The target is a bacterial thioredoxin-like fold domain-containing protein.

Target sequence: MKEVKVLGTGCAKCKTLVAMVEQAAMRTGTAIDLEKVEDMARIIGYGVMATPALVIEGRVVHSGSLPEAGAIDRLLQES

Starting nanobody, numbered sequentially along the chain: QLQLVESGGGLVQPGGSLRLSCEASGFILSSGHNGWYRQAPGKQRELVAFILSDGSTDYADSVKGRFTISRDNAKNTVYLQMNSLRPEDTAIYYCATLRRLSYGSLPLYWYWGKGTPVTVSS

Modelled complex:
């Protein structure tokens, strides 16, 4: 089970990133615990200054833009 | 109790066709993302095809043009039509759904069927 968080305050790109993560989980067959984090205090706690941001297993792996779909697949398959 | 039950597997000659069915009970299939996965002996499980809750589909490159995924919401069933079967399609085929445990919950969980074997041999 991979813990995944999408950080953002409800923007269109944030919704797109959630969908991209779900599609990547479908492509890779990866078990995920996906949460959308909209609380600003929590977002600031991750140390990002731009949203949307992608957090996998507690580490910020992408921020400030939408990643390429293939990049998410590789990130879900890494240990 | 949430269940996924596959059927329709069997032995078929190369070039033949099979239609796999996966019936869900205890939840509505279109409330999640549904897919078919396969695992051949000695290999890792791989994606075959998926259909999202909104109905959009995608396929593994190795099956594009030969396999079709569809969902019948009235029967709460997802299908995999497999045409032009090849020996390399031999595997156990699993139905799976990625969905939330309950209304409005954020965590997504995988639910897997037990699998249906498909053998393609001359």
């Amino acid at each position: 089970m991979k813990e995944v968080k999408v950080l953002g305050t409800g923007c269109a790109k944030c919704k797109t990133l959630v969908a991209m993560v779900e599609q990547a989980a479908m492509r890779t067959g990866t078990a995920i615990d996906l949460e959308k984090v909209e609380d600003m205090a929590r977002i600031i706690g991750y140390g990002v200054m731009a949203t949307p941001a992608l957090v996998i297993e507690g580490r910020v792996v992408h921020s400030g833009s939408l990643p390429e779909a293939g990049a998410i697949d590789r990130l879900l398959q890494e240990s | 109790q949430l269940q996924l039950v596959e059927s329709g597997g069997g032995l078929v000659q190369p070039g033949g066709s099979l239609r796999l069915s996966c019936e869900a009970s205890g939840f509505i299939l279109s409330s999640g993302h549904n897919g078919w996965y396969r695992q051949a002996p000695g290999k890792q499980r791989e994606l075959v095809a998926f259909i999202l809750s909104d109905g959009s589909t995608d396929y593994a490159d190795s099956v594009k043009g030969r396999f079709t995924i569809s969902r019948d919401n009235a029967k709460n069933t997802v299908y995999l039509q497999m045409n032009s079967l090849r020996p390399e399609d031999t595997a156990i085929y699993y139905c799976a759904t990625l969905r939330r445990l309950s209304y409005g919950s954020l965590p997504l969980y995988w639910y897997w069927g037990k699998g249906t074997p498909v053998t393609v041999s001359s």

All structures and effects on binding here are a prediction model's presumably reasonable guesses, not measurements.

The nanobody's P107 lies in its third binding loop, CDR3, and has no assignable contacts because the starting design cannot be placed reliably on the target. Should I expect P107Q to leave binding intact, or change it?

Leave it about intact, by prediction. Glutamine frees the backbone from proline's ring, but the placement stays uncertain, and the starting design remains the incumbent.

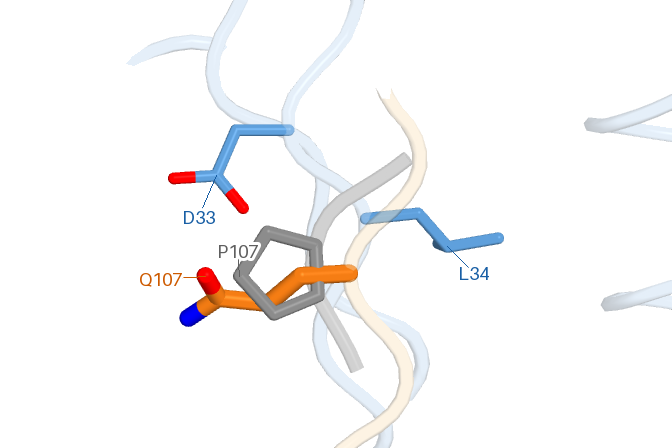
P107Q with target D33 and L34, showing the old side chain in gray, the new one in orange and target residues in blue. Only one of the repeated predictions is pictured each time, with dashes for its possible hydrogen bonds; the description keeps to bonds found in a majority of the models.

The binder's H33, in CDR1, likewise has no clear partners. Which bin does H33N belong in: stronger binder, weaker binder, or no change?

Weaker binder, as modelled, so histidine stays. Asparagine is smaller and lacks the ring, but without a trustworthy complex, contacts cannot explain the loss.

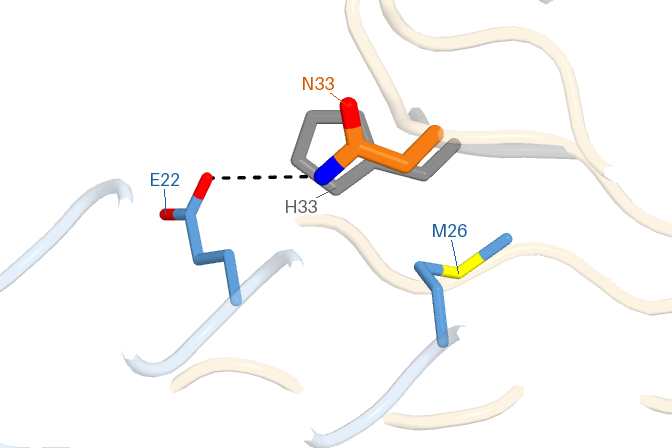
H33N with target E22 and M26.

Does binding survive Y109L intact, when this CDR3 tyrosine's contacts are also unresolved?

Yes, predicted binding is about the same. Trading an aromatic side chain for an aliphatic one leaves the binding mode unsettled, and the change is not kept.

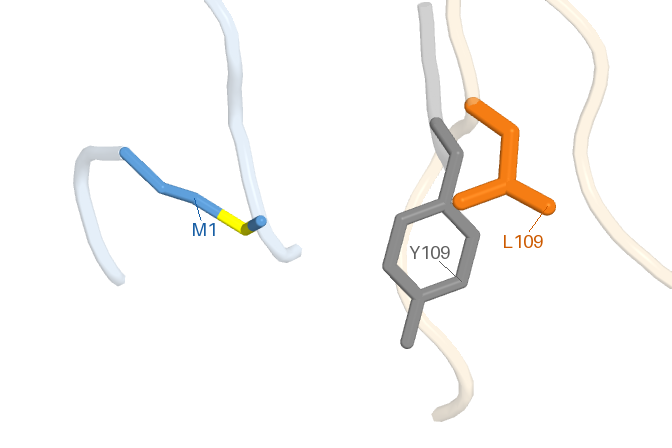
Y109L with target M1.

Next along CDR3 is W110, whose partners are equally uncertain. Should I expect W110Y to alter binding?

Yes, for the worse, in the prediction. The tyrosine mutant finds no convincing position on the target either, so the cause is unclear and the incumbent stands.

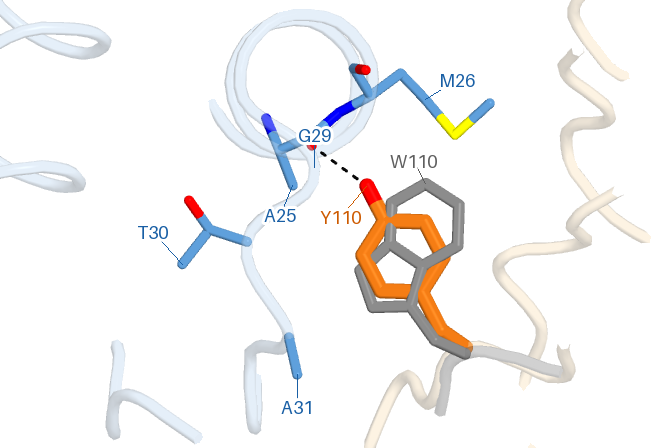
W110Y with target A25, M26 and G29 to A31.

Where does W110F, at that same unplaced tryptophan, belong: stronger binder, weaker binder, or no change?

Stronger binder, by prediction, and it becomes the incumbent. The complex is now well defined, with F110 against target A25 and M26 in a helix and G29 and T30 in the following loop. A compact, wholly nonpolar ring probably suits this corner better than tryptophan or tyrosine.

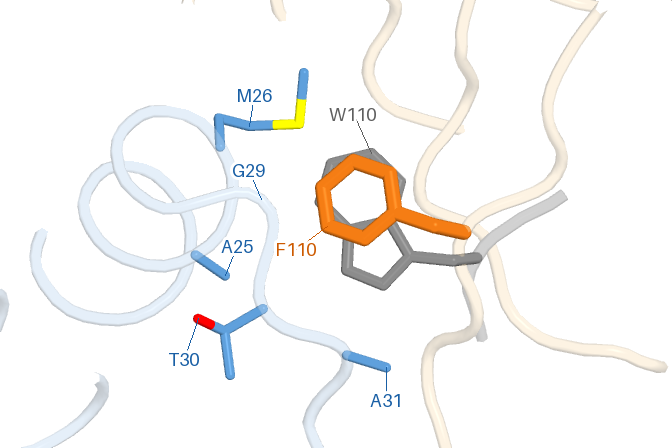
W110F with target A25, M26 and G29 to A31.

G35, in CDR1, only grazes target M26. Does binding survive G35A intact?

No, it is predicted to weaken sharply, and glycine stays. The mutant loses its defined placement, which suggests there is no room here for even a methyl group.

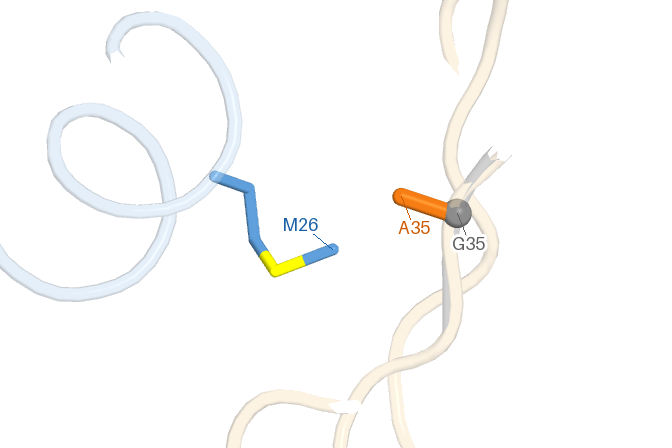
G35A laid onto the earlier design's pose, with target M26.

L106, in CDR3, rests against E35 on a target strand. Should I expect L106T to leave binding intact, or change it?

Change it, greatly for the better as modelled, and the incumbent now carries both T106 and F110. Threonine hydrogen-bonds to target D33, pairs backbone to backbone with L34, and lies against L34 and E35. A small hydroxyl-bearing residue that favors extended backbones plausibly suits this acidic strand better than leucine.

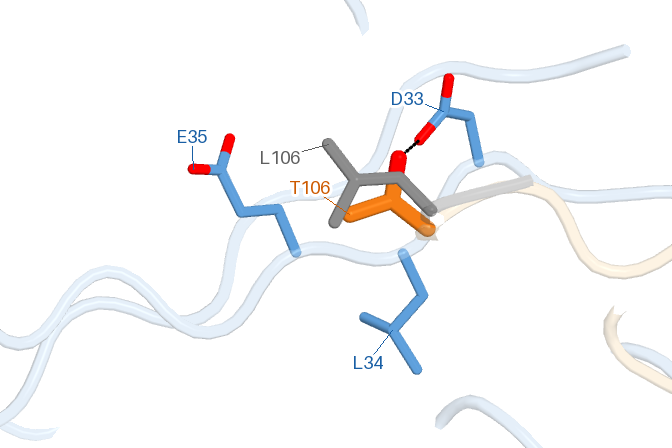
L106T with target D33, L34 and E35.

F50, in CDR2, lies against Q23 and M26 of the target helix. Does F50Y sort as stronger, weaker, or no change?

No real change is predicted, so F50 stays. Tyrosine touches the same residues, suggesting that the ring does the work and the hydroxyl is merely tolerated.

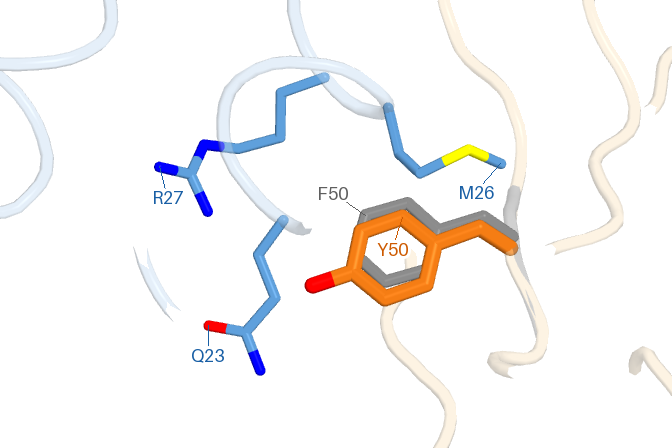
F50Y with target Q23, M26 and R27.

L98, near the start of CDR3, also presses on target M26. Does binding come through L98V intact?

No, computed binding falls steeply, and leucine is retained. The mutant has no dependable placement, perhaps because the shorter valine cannot reach the methionine.

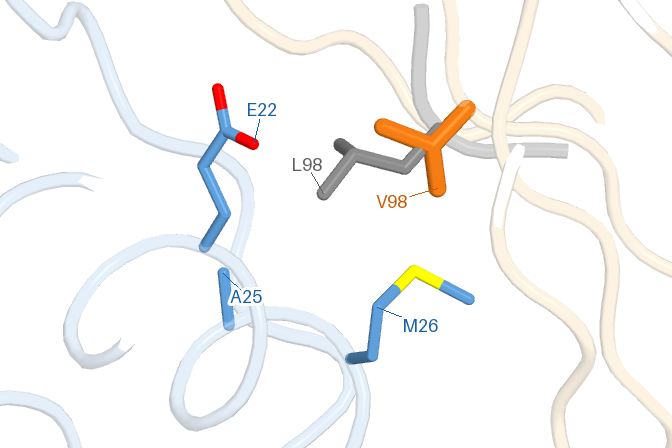
L98V with target E22, A25 and M26.

Should I expect F50V, which removes the CDR2 ring touching target Q23 and M26, to affect binding?

Yes, much for the worse in the model, so it is dropped. Valine still touches M26 but not Q23, and the binder's T106 stops packing against target L34. Since tyrosine is tolerated, this position seems to need an aromatic ring's reach.

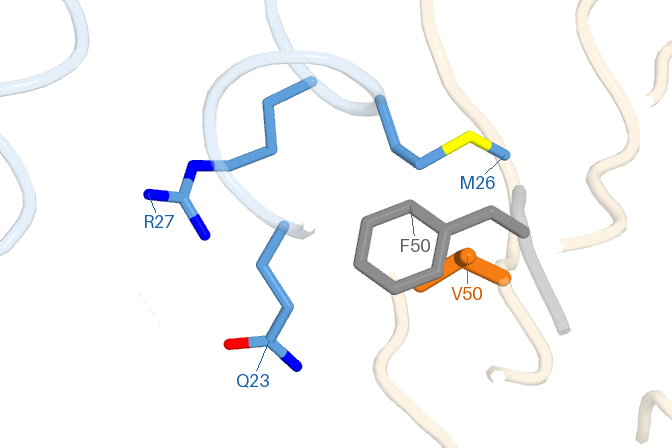
F50V with target Q23, M26 and R27.

R100, in CDR3, makes only glancing contact with target E22 and L34. Into which bin does R100E fall: stronger, weaker, or unchanged?

Far weaker, by prediction, and arginine stays. The complex becomes uncertain. Reversing the charge probably sets up repulsion with target E22, so even a light contact can matter.

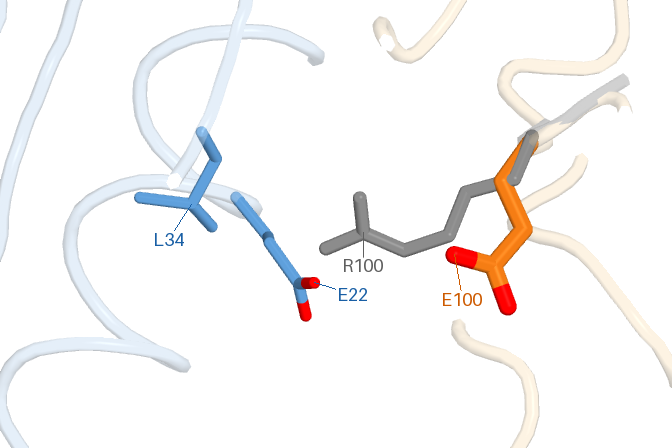
R100E with target E22 and L34.

Does binding survive L98I, which swaps the CDR3 leucine on target M26 for its isomer?

No, it is expected to weaken greatly, and the incumbent holds. Again no reliable complex emerges. Isoleucine and valine both branch next to the backbone, so leucine's shape appears to matter beyond its hydrophobicity.

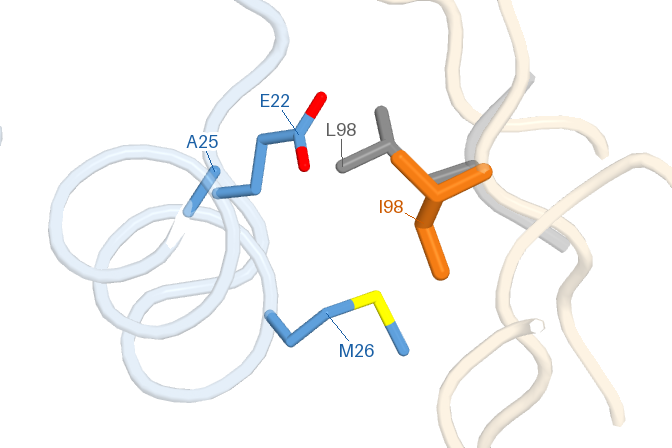
L98I laid onto the earlier design's pose, with target E22, A25 and M26.

L52, in CDR2, leans on target Q23. Should I expect L52K to preserve binding, or change it?

Change it, far for the worse as computed, so lysine is rejected. A long, charged side chain may be hard to accommodate beside the helix, though the mutant's placement is too uncertain to show this.

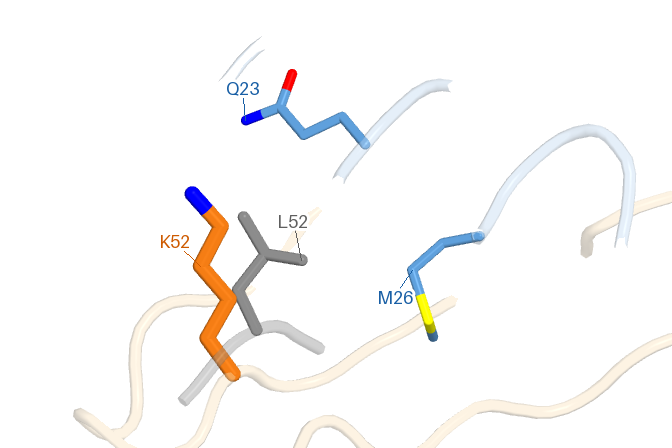
L52K with target Q23 and M26.

The CDR3 residue T106 hydrogen-bonds to target D33 and the L34 backbone, and touches L34 and E35. Is T106P a stronger binder, a weaker one, or no different?

A much weaker one, in the prediction, so threonine stays. Proline keeps the backbone bond but loses the D33 bond and the packing, while the binder's F110 loses contact with target A31. Backbone pairing alone seems insufficient.

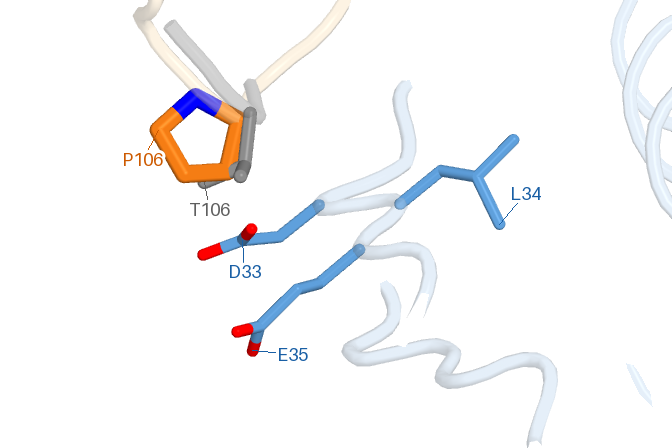
T106P with target D33, L34 and E35.

Does binding survive L52T, which shortens the CDR2 side chain resting on target Q23?

Yes, and it is predicted to improve, so T52 joins the incumbent. Threonine touches the same glutamine, so the contacts do not explain the gain. A small, neutral, polar residue may simply sit more comfortably there.

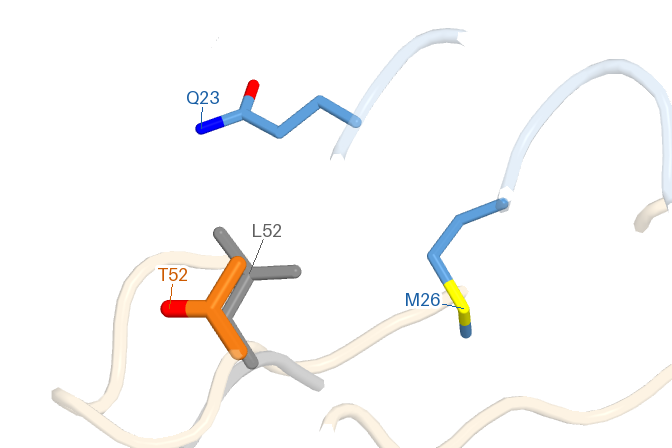
L52T with target Q23 and M26.

With T52 of CDR2 now against target Q23, should I expect T52I to leave binding as it is?

No, modelled binding worsens, and threonine is kept. Isoleucine still meets Q23, and the binder's R100 gains a hydrogen bond to the target's L34 backbone, but binder H33 loses its bond to target E22. The extra bulk may shift the neighboring loops.

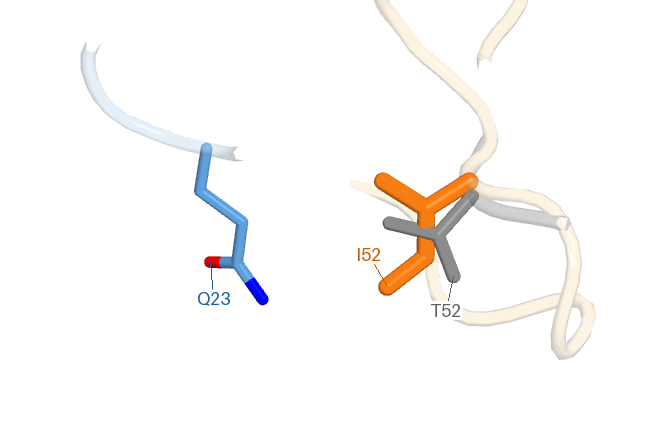
T52I with target Q23.

In the incumbent, P107 of CDR3 nestles against target M1 and D33. Which bin fits P107S: stronger, weaker, or no change?

Weaker, by prediction, so proline stays. Serine keeps the M1 contact and hydrogen-bonds to D33, but binder H33 no longer packs against target E22. The new bond apparently does not repay the loss of proline's rigid ring.

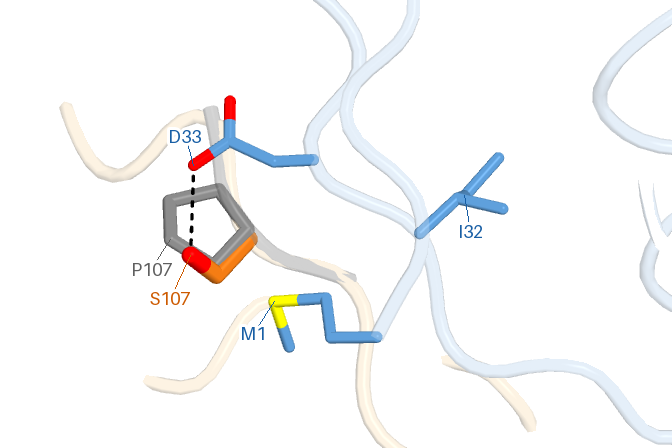
P107S with target M1, I32 and D33.

Does binding hold up when P107N replaces that same proline on target M1 and D33?

No, it is computed to weaken severely, and the change is discarded. Asparagine touches M1 but loses D33, which may be why it costs more than serine. Glutamine's earlier neutrality comes from a design with no settled interface, where there may be little to lose.

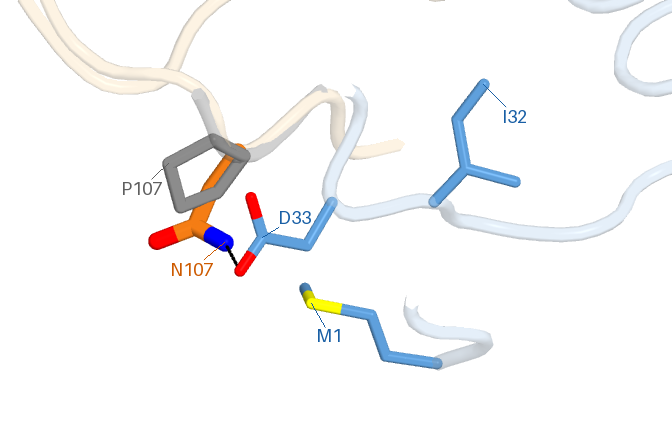
P107N with target M1, I32 and D33.

F110, in CDR3, now covers target M26, G29, T30 and A31. Should I expect F110Y to leave binding intact, or change it?

Change it, much for the worse as predicted, so phenylalanine remains. Tyrosine keeps those partners and adds a hydrogen bond to the target's A25 backbone, so the contacts do not account for the drop. Fitting a hydroxyl into this corner may cost more than the bond returns.

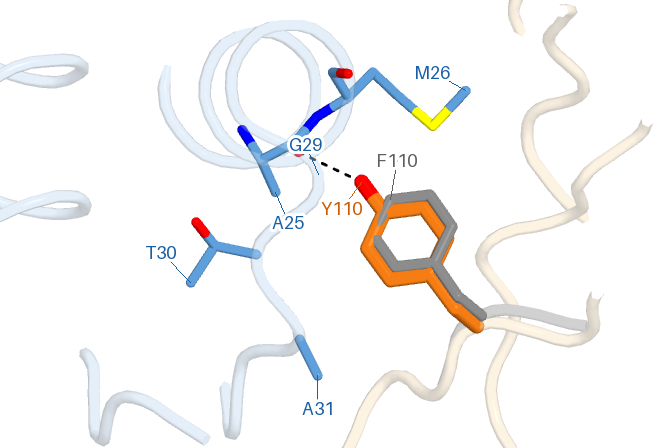
F110Y with target A25, M26 and G29 to A31.

Which design comes out best overall?

The one carrying L52T, L106T and W110F, which has a confidently modelled interface and is predicted to bind far better than the start.

Its sequence: QLQLVESGGGLVQPGGSLRLSCEASGFILSSGHNGWYRQAPGKQRELVAFITSDGSTDYADSVKGRFTISRDNAKNTVYLQMNSLRPEDTAIYYCATLRRLSYGSTPLYFYWGKGTPVTVSS

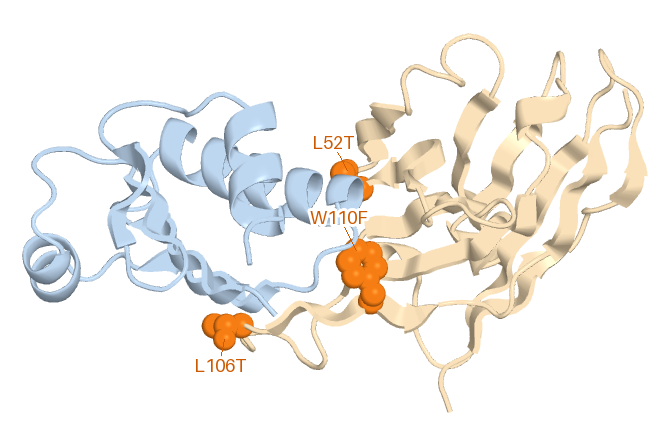
The final complex, with the target pale blue, the binder pale orange and side chains that differ from the start as orange spheres.

What does this target want from a binder?

The predictions favor close-fitting side chains around target M26: on the binder, an aromatic ring at 50, leucine at 98 and phenylalanine at 110, with glycine at 35 apparently leaving room. In the framework, Y37 hydrogen-bonds to the target's M26 backbone and L47 touches target R27, though neither is varied here. Polar partners suit the rest of the helix, with binder H33 hydrogen-bonding to target E22, binder R100 forming a salt bridge to it, and a small threonine at 52 meeting target Q23.

Along the target strand, the predictions favor CDR3 backbone pairing, from T106 to target L34 and from L108 to target I32. Threonine at 106 adds a bond to target D33, proline is preferred at 107, and binder Y109 rests on target M1.

They disfavor alanine at 35, asparagine at 33, valine at 50, lysine or larger aliphatic residues at 52, branching next to the backbone at 98, negative charge at 100, leucine or proline at 106, serine or asparagine at 107, and tyrosine or tryptophan at 110. An added hydrogen bond does not by itself mean better predicted binding.